Target, a CZB domain-containing protein from Gammaproteobacteria (possibly one domain of it): MHETITQEAMASFMETVKLDHMAWKQDVYQRWLNHKGANGEVADHHQCRLGHWYYQGDGAEHYRGLPSYGALEKPHAAVHQSGLQALDALSAGSLDNSIDALGQMEQASDQTITILTRLGQEIGE

Starting binder, a 113-residue nanobody: QVQLVESGGGLVQPGRSLRLSCAASGYTFSLNSMAWYRQAPGKQRELVASIGSNGFTVYADSVKGRFTISRDNGKNTVYLQMNSLKPEDTAVYYCNVNNRRYWGQGTQVTVSS

Predicted structure:
């Protein structure tokens, strides 16, 4: 009973986090296109839903021992940090650096999605 | 309760070097980006350099090739090595931890004959 409910809830959570992740990136691209900058309004990796789950929520409380849990932190942090670096570089007039940072963000994003999928499977086991 | 302490500023002649340091205390997060910004009188604060927790660096075009950002995670400290200083580098330099928008007090760098 509990394991089945946990598996279903976690599958839903992983999809929600992937959608949050895409929405976060879309906000970065919108700010980038409009030269708006982050203005302290773009969440870092501790402030998003995944971050709360990871550092203060069920992730931290129940899943620290899973291989993909340990692997998640660095690419997740890199997504948020590279996105902020891209906005900062653009605001400073460094277009080439800004584009490179967006590339780093997308590479980290792909890694994060892969690890989230793997983590969902590990929790279901 | 986070404190950022910038140091290493001063008055120097053009062409000389300075090394800025910023130590963060009271900070509890392990994977942070850190950055240097500067603000000259009458101008907006601008990025100088940024370094992510994975080591990826970004530099303003005006300092690329002359300035180097680095970090020591064991001391929670970020550095800015500033070589070939020019009068237009004159500004108050601020350390920043982008994770929580924390700012230090700044350190004055003046490049003048």

The site was largely helical and centred on the target's Q81, Q85 and D88. Residues are numbered sequentially along each chain, not by an antibody scheme. All structures and binding outcomes here were predicted by computer, and none was measured.

At the start, the binder's L31, S33 and S53 gathered around target Q81, while its S50, F56 and V58 surrounded target Q85. Binder Y37 and L47 met target D88, and binder Y59 and D61 hydrogen-bonded to target N97 and S94, respectively. CDR3 reached toward target G40 and D44. Each round applied replacements in the binder to the baseline, the best design up to that point.

## Round 1: Position 99

N99K, in CDR3, came out far behind in the prediction. The asparagine had rested against target D44, where a lysine might have formed a salt bridge. Instead, the variant could not be placed reliably on the target, so a nearby opposite charge was evidently not enough.

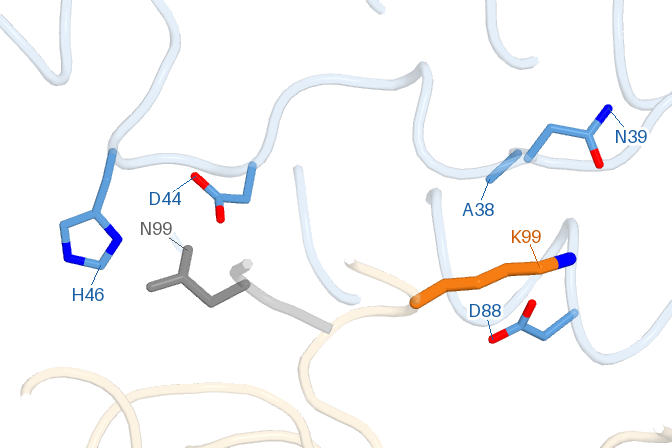
N99K laid onto the earlier pose near target D44 and D88, with the old side chain gray, the new one orange and target residues blue. In every panel, a dashed line is a polar contact in that particular model; some don't hold up in repeat predictions, and the text doesn't count them.

## Round 2: Positions 32, 99 and 101

N32Y/N99A/R101K was predicted to destabilize the complex severely. In CDR1, N32 had only grazed target H46 and Q81. In CDR3, N99 had lain against target D44, and R101 had hydrogen-bonded to the backbone of target G40. No dependable pose remained, and the added bulk at 32 could not be separated from the two CDR3 changes.

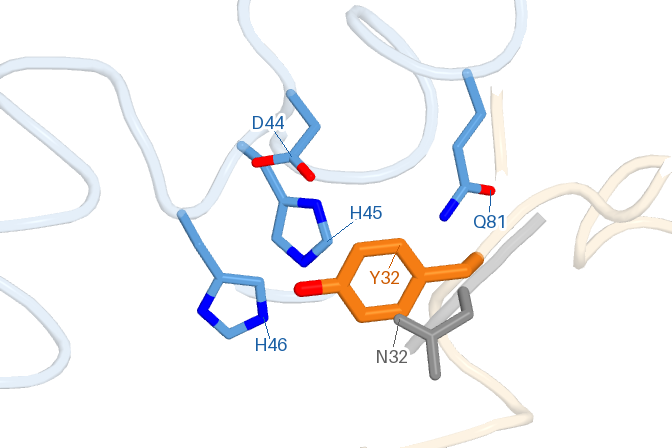
N32Y beside target H45, H46 and Q81.

## Round 3: Positions 53, 56 and 98

S53Q/F56H/N98K fell well behind in the prediction. Two CDR2 contacts were at stake: S53 had hydrogen-bonded to target Q81, and F56 had nestled among target Q85, D100, A101 and Q104. N98 in CDR3 had been marginal. A longer residue at 53 or a more polar ring at 56 may have spoiled the fit, but there was no trustworthy pose to tell.

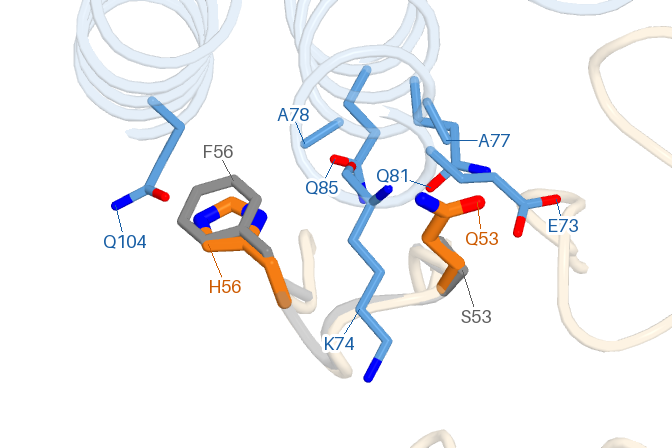
F56H and S53Q laid onto the earlier pose near target Q81, Q85 and Q104.

## Round 4: Position 57

T57L came out behind in the prediction. This CDR2 threonine had brushed target Q85, whereas the leucine made no lasting contact. The extra hydrophobic surface found no partner, though so small a change in contacts does not fully explain the setback.

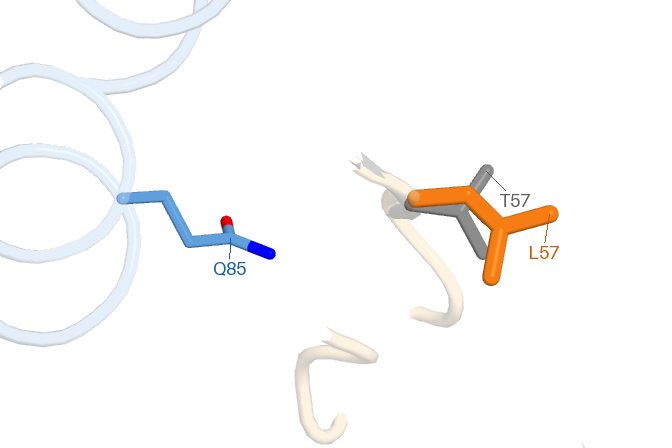
T57L beside target Q85.

## Round 5: Positions 29, 57 and 99

F29S/T57F/N99H was predicted to stabilize the complex and became the baseline. In CDR1, serine gave up the contact F29 had made with target H46. F57 only skimmed target Q85 and N97. Residue 99 moved from target D44 to lie against L84 and D88, hydrogen-bonding to the latter, as a histidine ring readily can with a carboxylate.

Elsewhere, binder V58 reached target N97. Framework D61 lost a hydrogen bond to target S94 but gained contact with G93 and a backbone-to-backbone bond with A92. The gain belonged to the three replacements as a set.

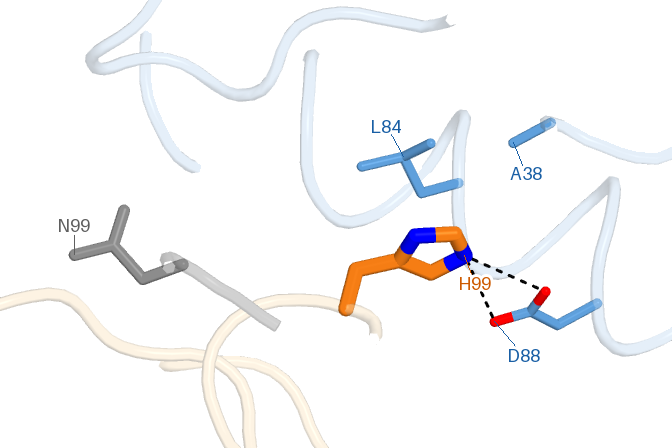
N99H near target A38, L84 and D88, with the old binder laid onto the new pose.

## Round 6: Positions 54, 58 and 59

With N54G/V58A/Y59H, all in CDR2, the prediction put the design far behind. N54 had been peripheral, V58 had covered target Q85, A89 and N97, and the backbone of Y59 had bonded to target S94 and N97. The variant found no convincing placement. Trimming the valine plausibly removed useful packing, although it was not tested alone.

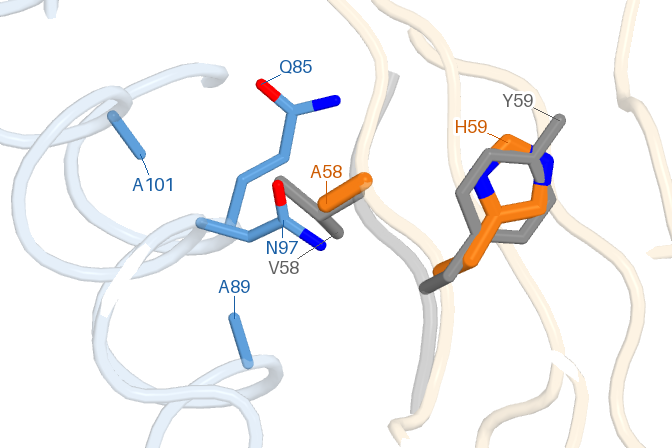
V58A and Y59H near target Q85, A89 and N97.

## Round 7: Position 59

Y59L left the predicted stability about unchanged, and the baseline stayed. Leucine kept both hydrogen bonds to target S94 and N97, which came from the backbone and needed no aromatic ring. Binder F56 gained packing against target Q85, while binder Y37 lost its bond to target D88.

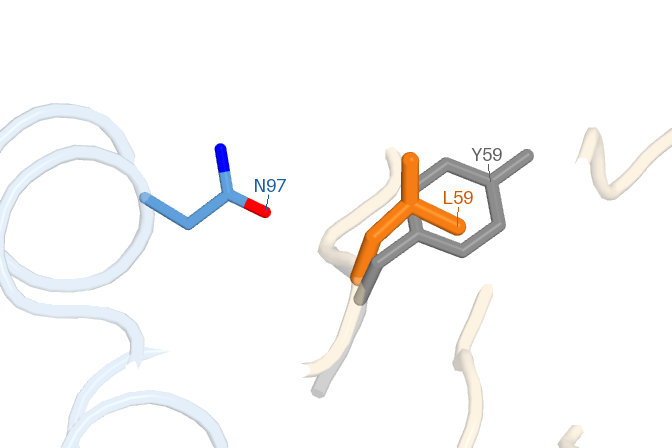
Y59L beside target N97.

## Round 8: Positions 33, 50 and 98

S33F/S50A/N98D was predicted to destabilize the complex greatly. S33 in CDR1 had sat against target Q81, S50 had hydrogen-bonded to target Q85, and N98 had been at the fringe of target D44. The binder adopted a different pose, with F33 against target Y29 and neither A50 nor D98 holding a contact. Crowding at 33 and the missing hydroxyl at 50 were both plausible causes.

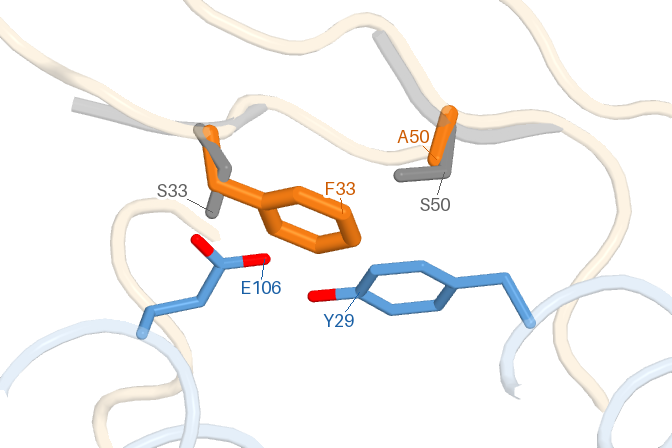
S33F and S50A near target Y29 and E106, with the old binder laid onto the new pose.

## Round 9: Position 31

L31K, in CDR1, trailed by a wide margin in the prediction. Leucine had leaned on target E73 and K74 while its backbone bonded to Q81. Lysine yielded no reliable pose. Although E73 offered an opposite charge, K74 offered a like one, and the spot probably suited nonpolar packing along their side chains.

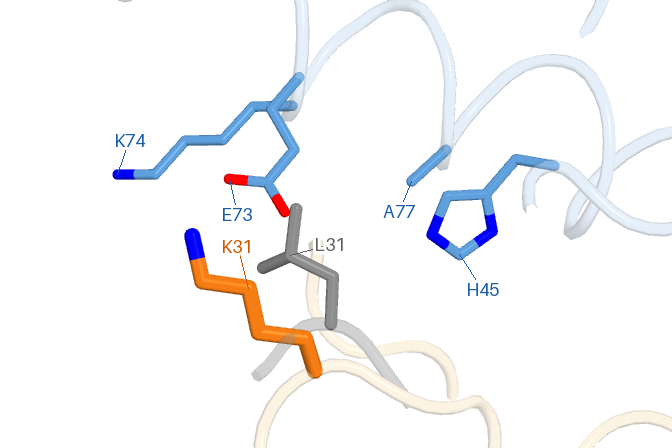
L31K laid onto the earlier pose near target E73, K74 and A77.

## Round 10: Position 50

S50T was predicted to weaken the complex sharply. Serine had hydrogen-bonded to target Q85, but threonine lay against target Y29 in a shifted pose. Binder L31 also lost its hold on target E73, K74 and Q81. Threonine keeps the hydroxyl and adds only a methyl group, which suggests that this position had very little spare room.

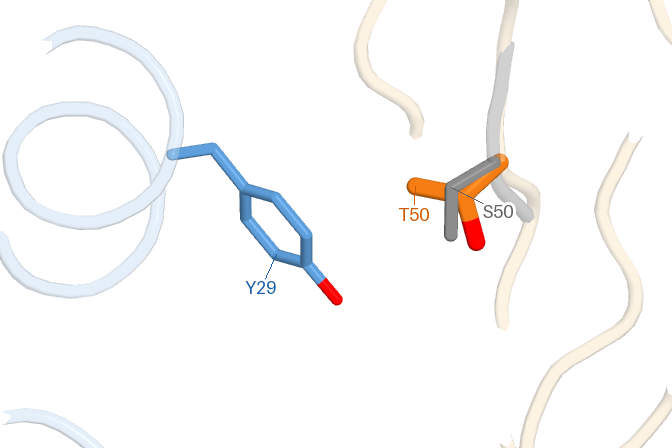
S50T near target Y29, with the old binder laid onto the new pose.

## Round 11: Position 99

H99S came out roughly level in the prediction and was not kept. Histidine's packing and its hydrogen bond to target D88 gave way to faint contacts with target D44, Q81 and L84. Binder Y37 settled against D88 and binder R100 against L84, perhaps compensating. The histidine's bond thus appeared dispensable, and was unlikely to explain round 5 by itself.

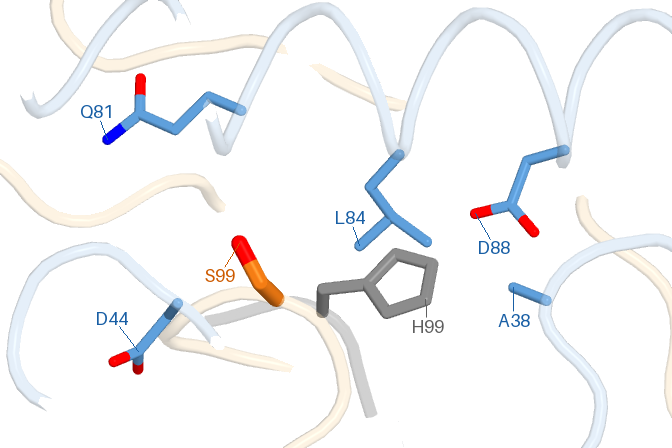
H99S near target D44, L84 and D88.

## Round 12: Position 99

For H99D, the prediction was a large loss of stability. Histidine had touched target L84 and bonded to D88, while the aspartate variant had no credible pose. Repulsion from target D88 and D44 is a reasonable inference. Since lysine had also fared poorly on the starting design, the position seemed to prefer uncharged polar residues.

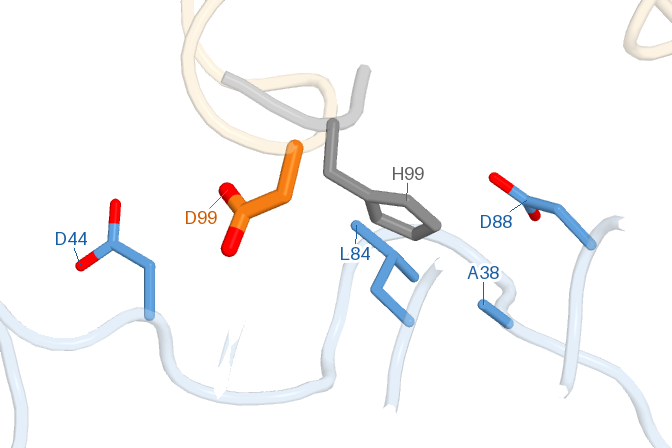
H99D near target D44, L84 and D88.

## Round 13: Position 56

F56Q finished far behind in the prediction. The phenylalanine ring had lain across target D100, A101 and Q104, with its backbone bonded to Q85. Glutamine could in principle keep that bond, yet no clear pose emerged. The broad nonpolar ring was probably what mattered, even among mostly polar neighbours.

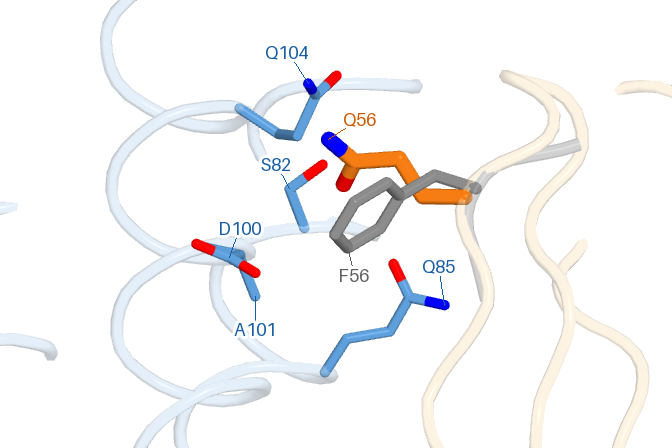
F56Q laid onto the earlier pose near target Q85, D100, A101 and Q104.

## Round 14: Position 59

Y59S came out ahead in the prediction and was carried into the baseline. Serine made the same backbone bonds to target S94 and N97, and the differences lay elsewhere. Binder S50 added a backbone bond to target Q85, F56 gained packing on that glutamine, and D61 added a backbone bond to target S94. Binder Y37 lost its bond to target D88. CDR2 may have seated slightly better, though the contacts do not show why serine did more than leucine.

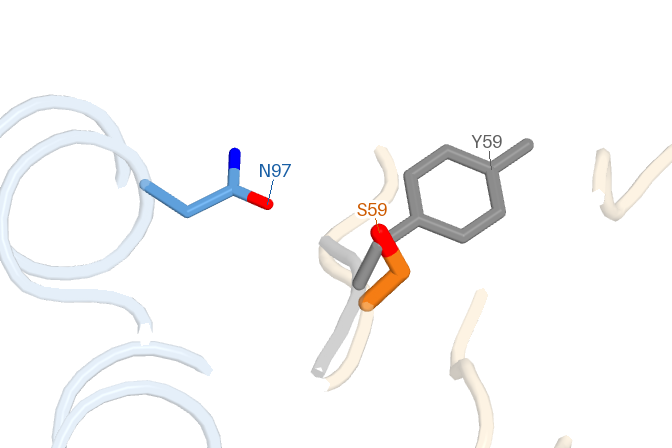
Y59S beside target N97.

## Round 15: Positions 29, 50 and 59

S29K/S50N/S59V was predicted to be strongly destabilizing. S29 had made no regular contact, S50 had held target Q85 through both backbone and side chain, and S59 had bonded to target S94 and N97. The variant's placement was uncertain. Given round 10, enlarging residue 50 was the leading suspect, but this combination could not confirm it.

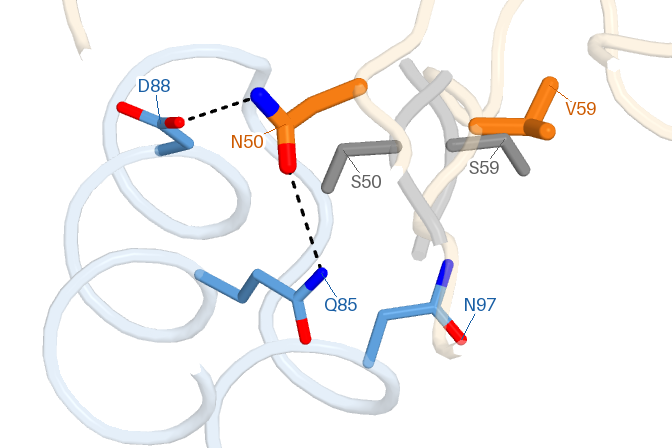
S50N and S59V near target Q85, D88 and N97.

## Round 16: Position 59

S59K ran about even with the baseline in the prediction, so serine stayed. The backbone bonds to target S94 and N97 persisted. Binder F57 gained a backbone bond to target N97, and binder L31 gained contact with target A77 but lost its bond to Q81. That a long, charged residue matched serine argued against small size as the explanation for round 14.

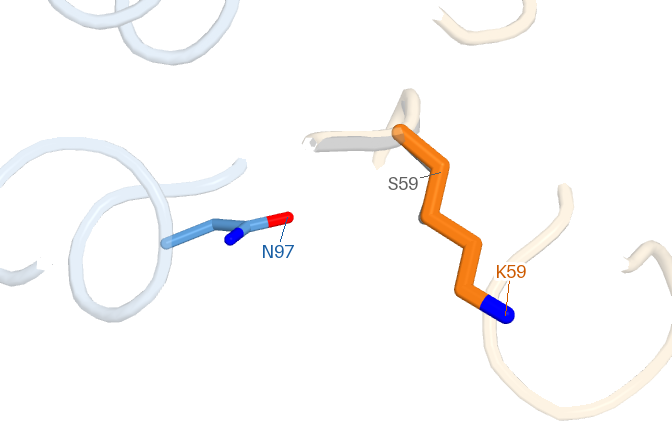
S59K beside target N97.

## Round 17: Positions 31, 53 and 56

L31Y/S53G/F56Y landed far behind in the prediction. L31 and S53 had both hydrogen-bonded to target Q81, and F56 had fitted among target Q85, D100, A101 and Q104. No pose could be assigned with confidence. Extra bulk at 31, the lost hydroxyl at 53 and the added hydroxyl at 56 could each have contributed.

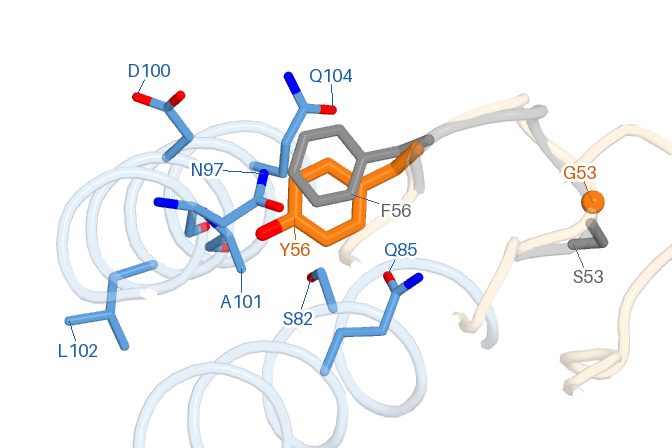
F56Y and S53G laid onto the earlier pose near target Q85, D100, A101 and Q104.

## The design and the target's preferences

The best design was the round 14 baseline, carrying F29S/T57F/Y59S/N99H. It came out far ahead of the start in the prediction, with a confidently modelled interface.

Its sequence: QVQLVESGGGLVQPGRSLRLSCAASGYTSSLNSMAWYRQAPGKQRELVASIGSNGFFVSADSVKGRFTISRDNGKNTVYLQMNSLKPEDTAVYYCNVNHRRYWGQGTQVTVSS

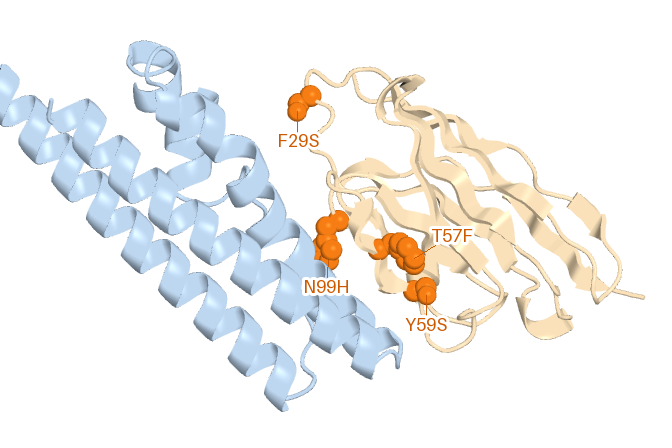
The whole final complex, with the target pale blue, the binder pale orange and the side chains that differ from the start as orange spheres.

The predictions favored preserving the contacts around target Q81 and Q85. Binder S33 and S53 met Q81, while S50 and V58 met Q85. The evidence for a small polar side chain was firmest at 50, where even threonine was costly, since 33, 53 and 58 were changed only in combinations. On either side, the predictions favored nonpolar packing, with L31 against target E73 and F56 across target D100, A101 and Q104.

Binder positions 59 and 61 held the target's A92 to N97 stretch mainly through backbone bonds. Position 59 accepted varied side chains, with serine and lysine predicted to do best. Near target L84 and D88, where framework L47 also made contact, position 99 suited an uncharged polar residue such as histidine or serine.

The predictions argued against enlarging residue 50, replacing the ring at 56 with a flexible polar chain, and placing charge at 31 or 99, even where an opposite charge on the target lay close by.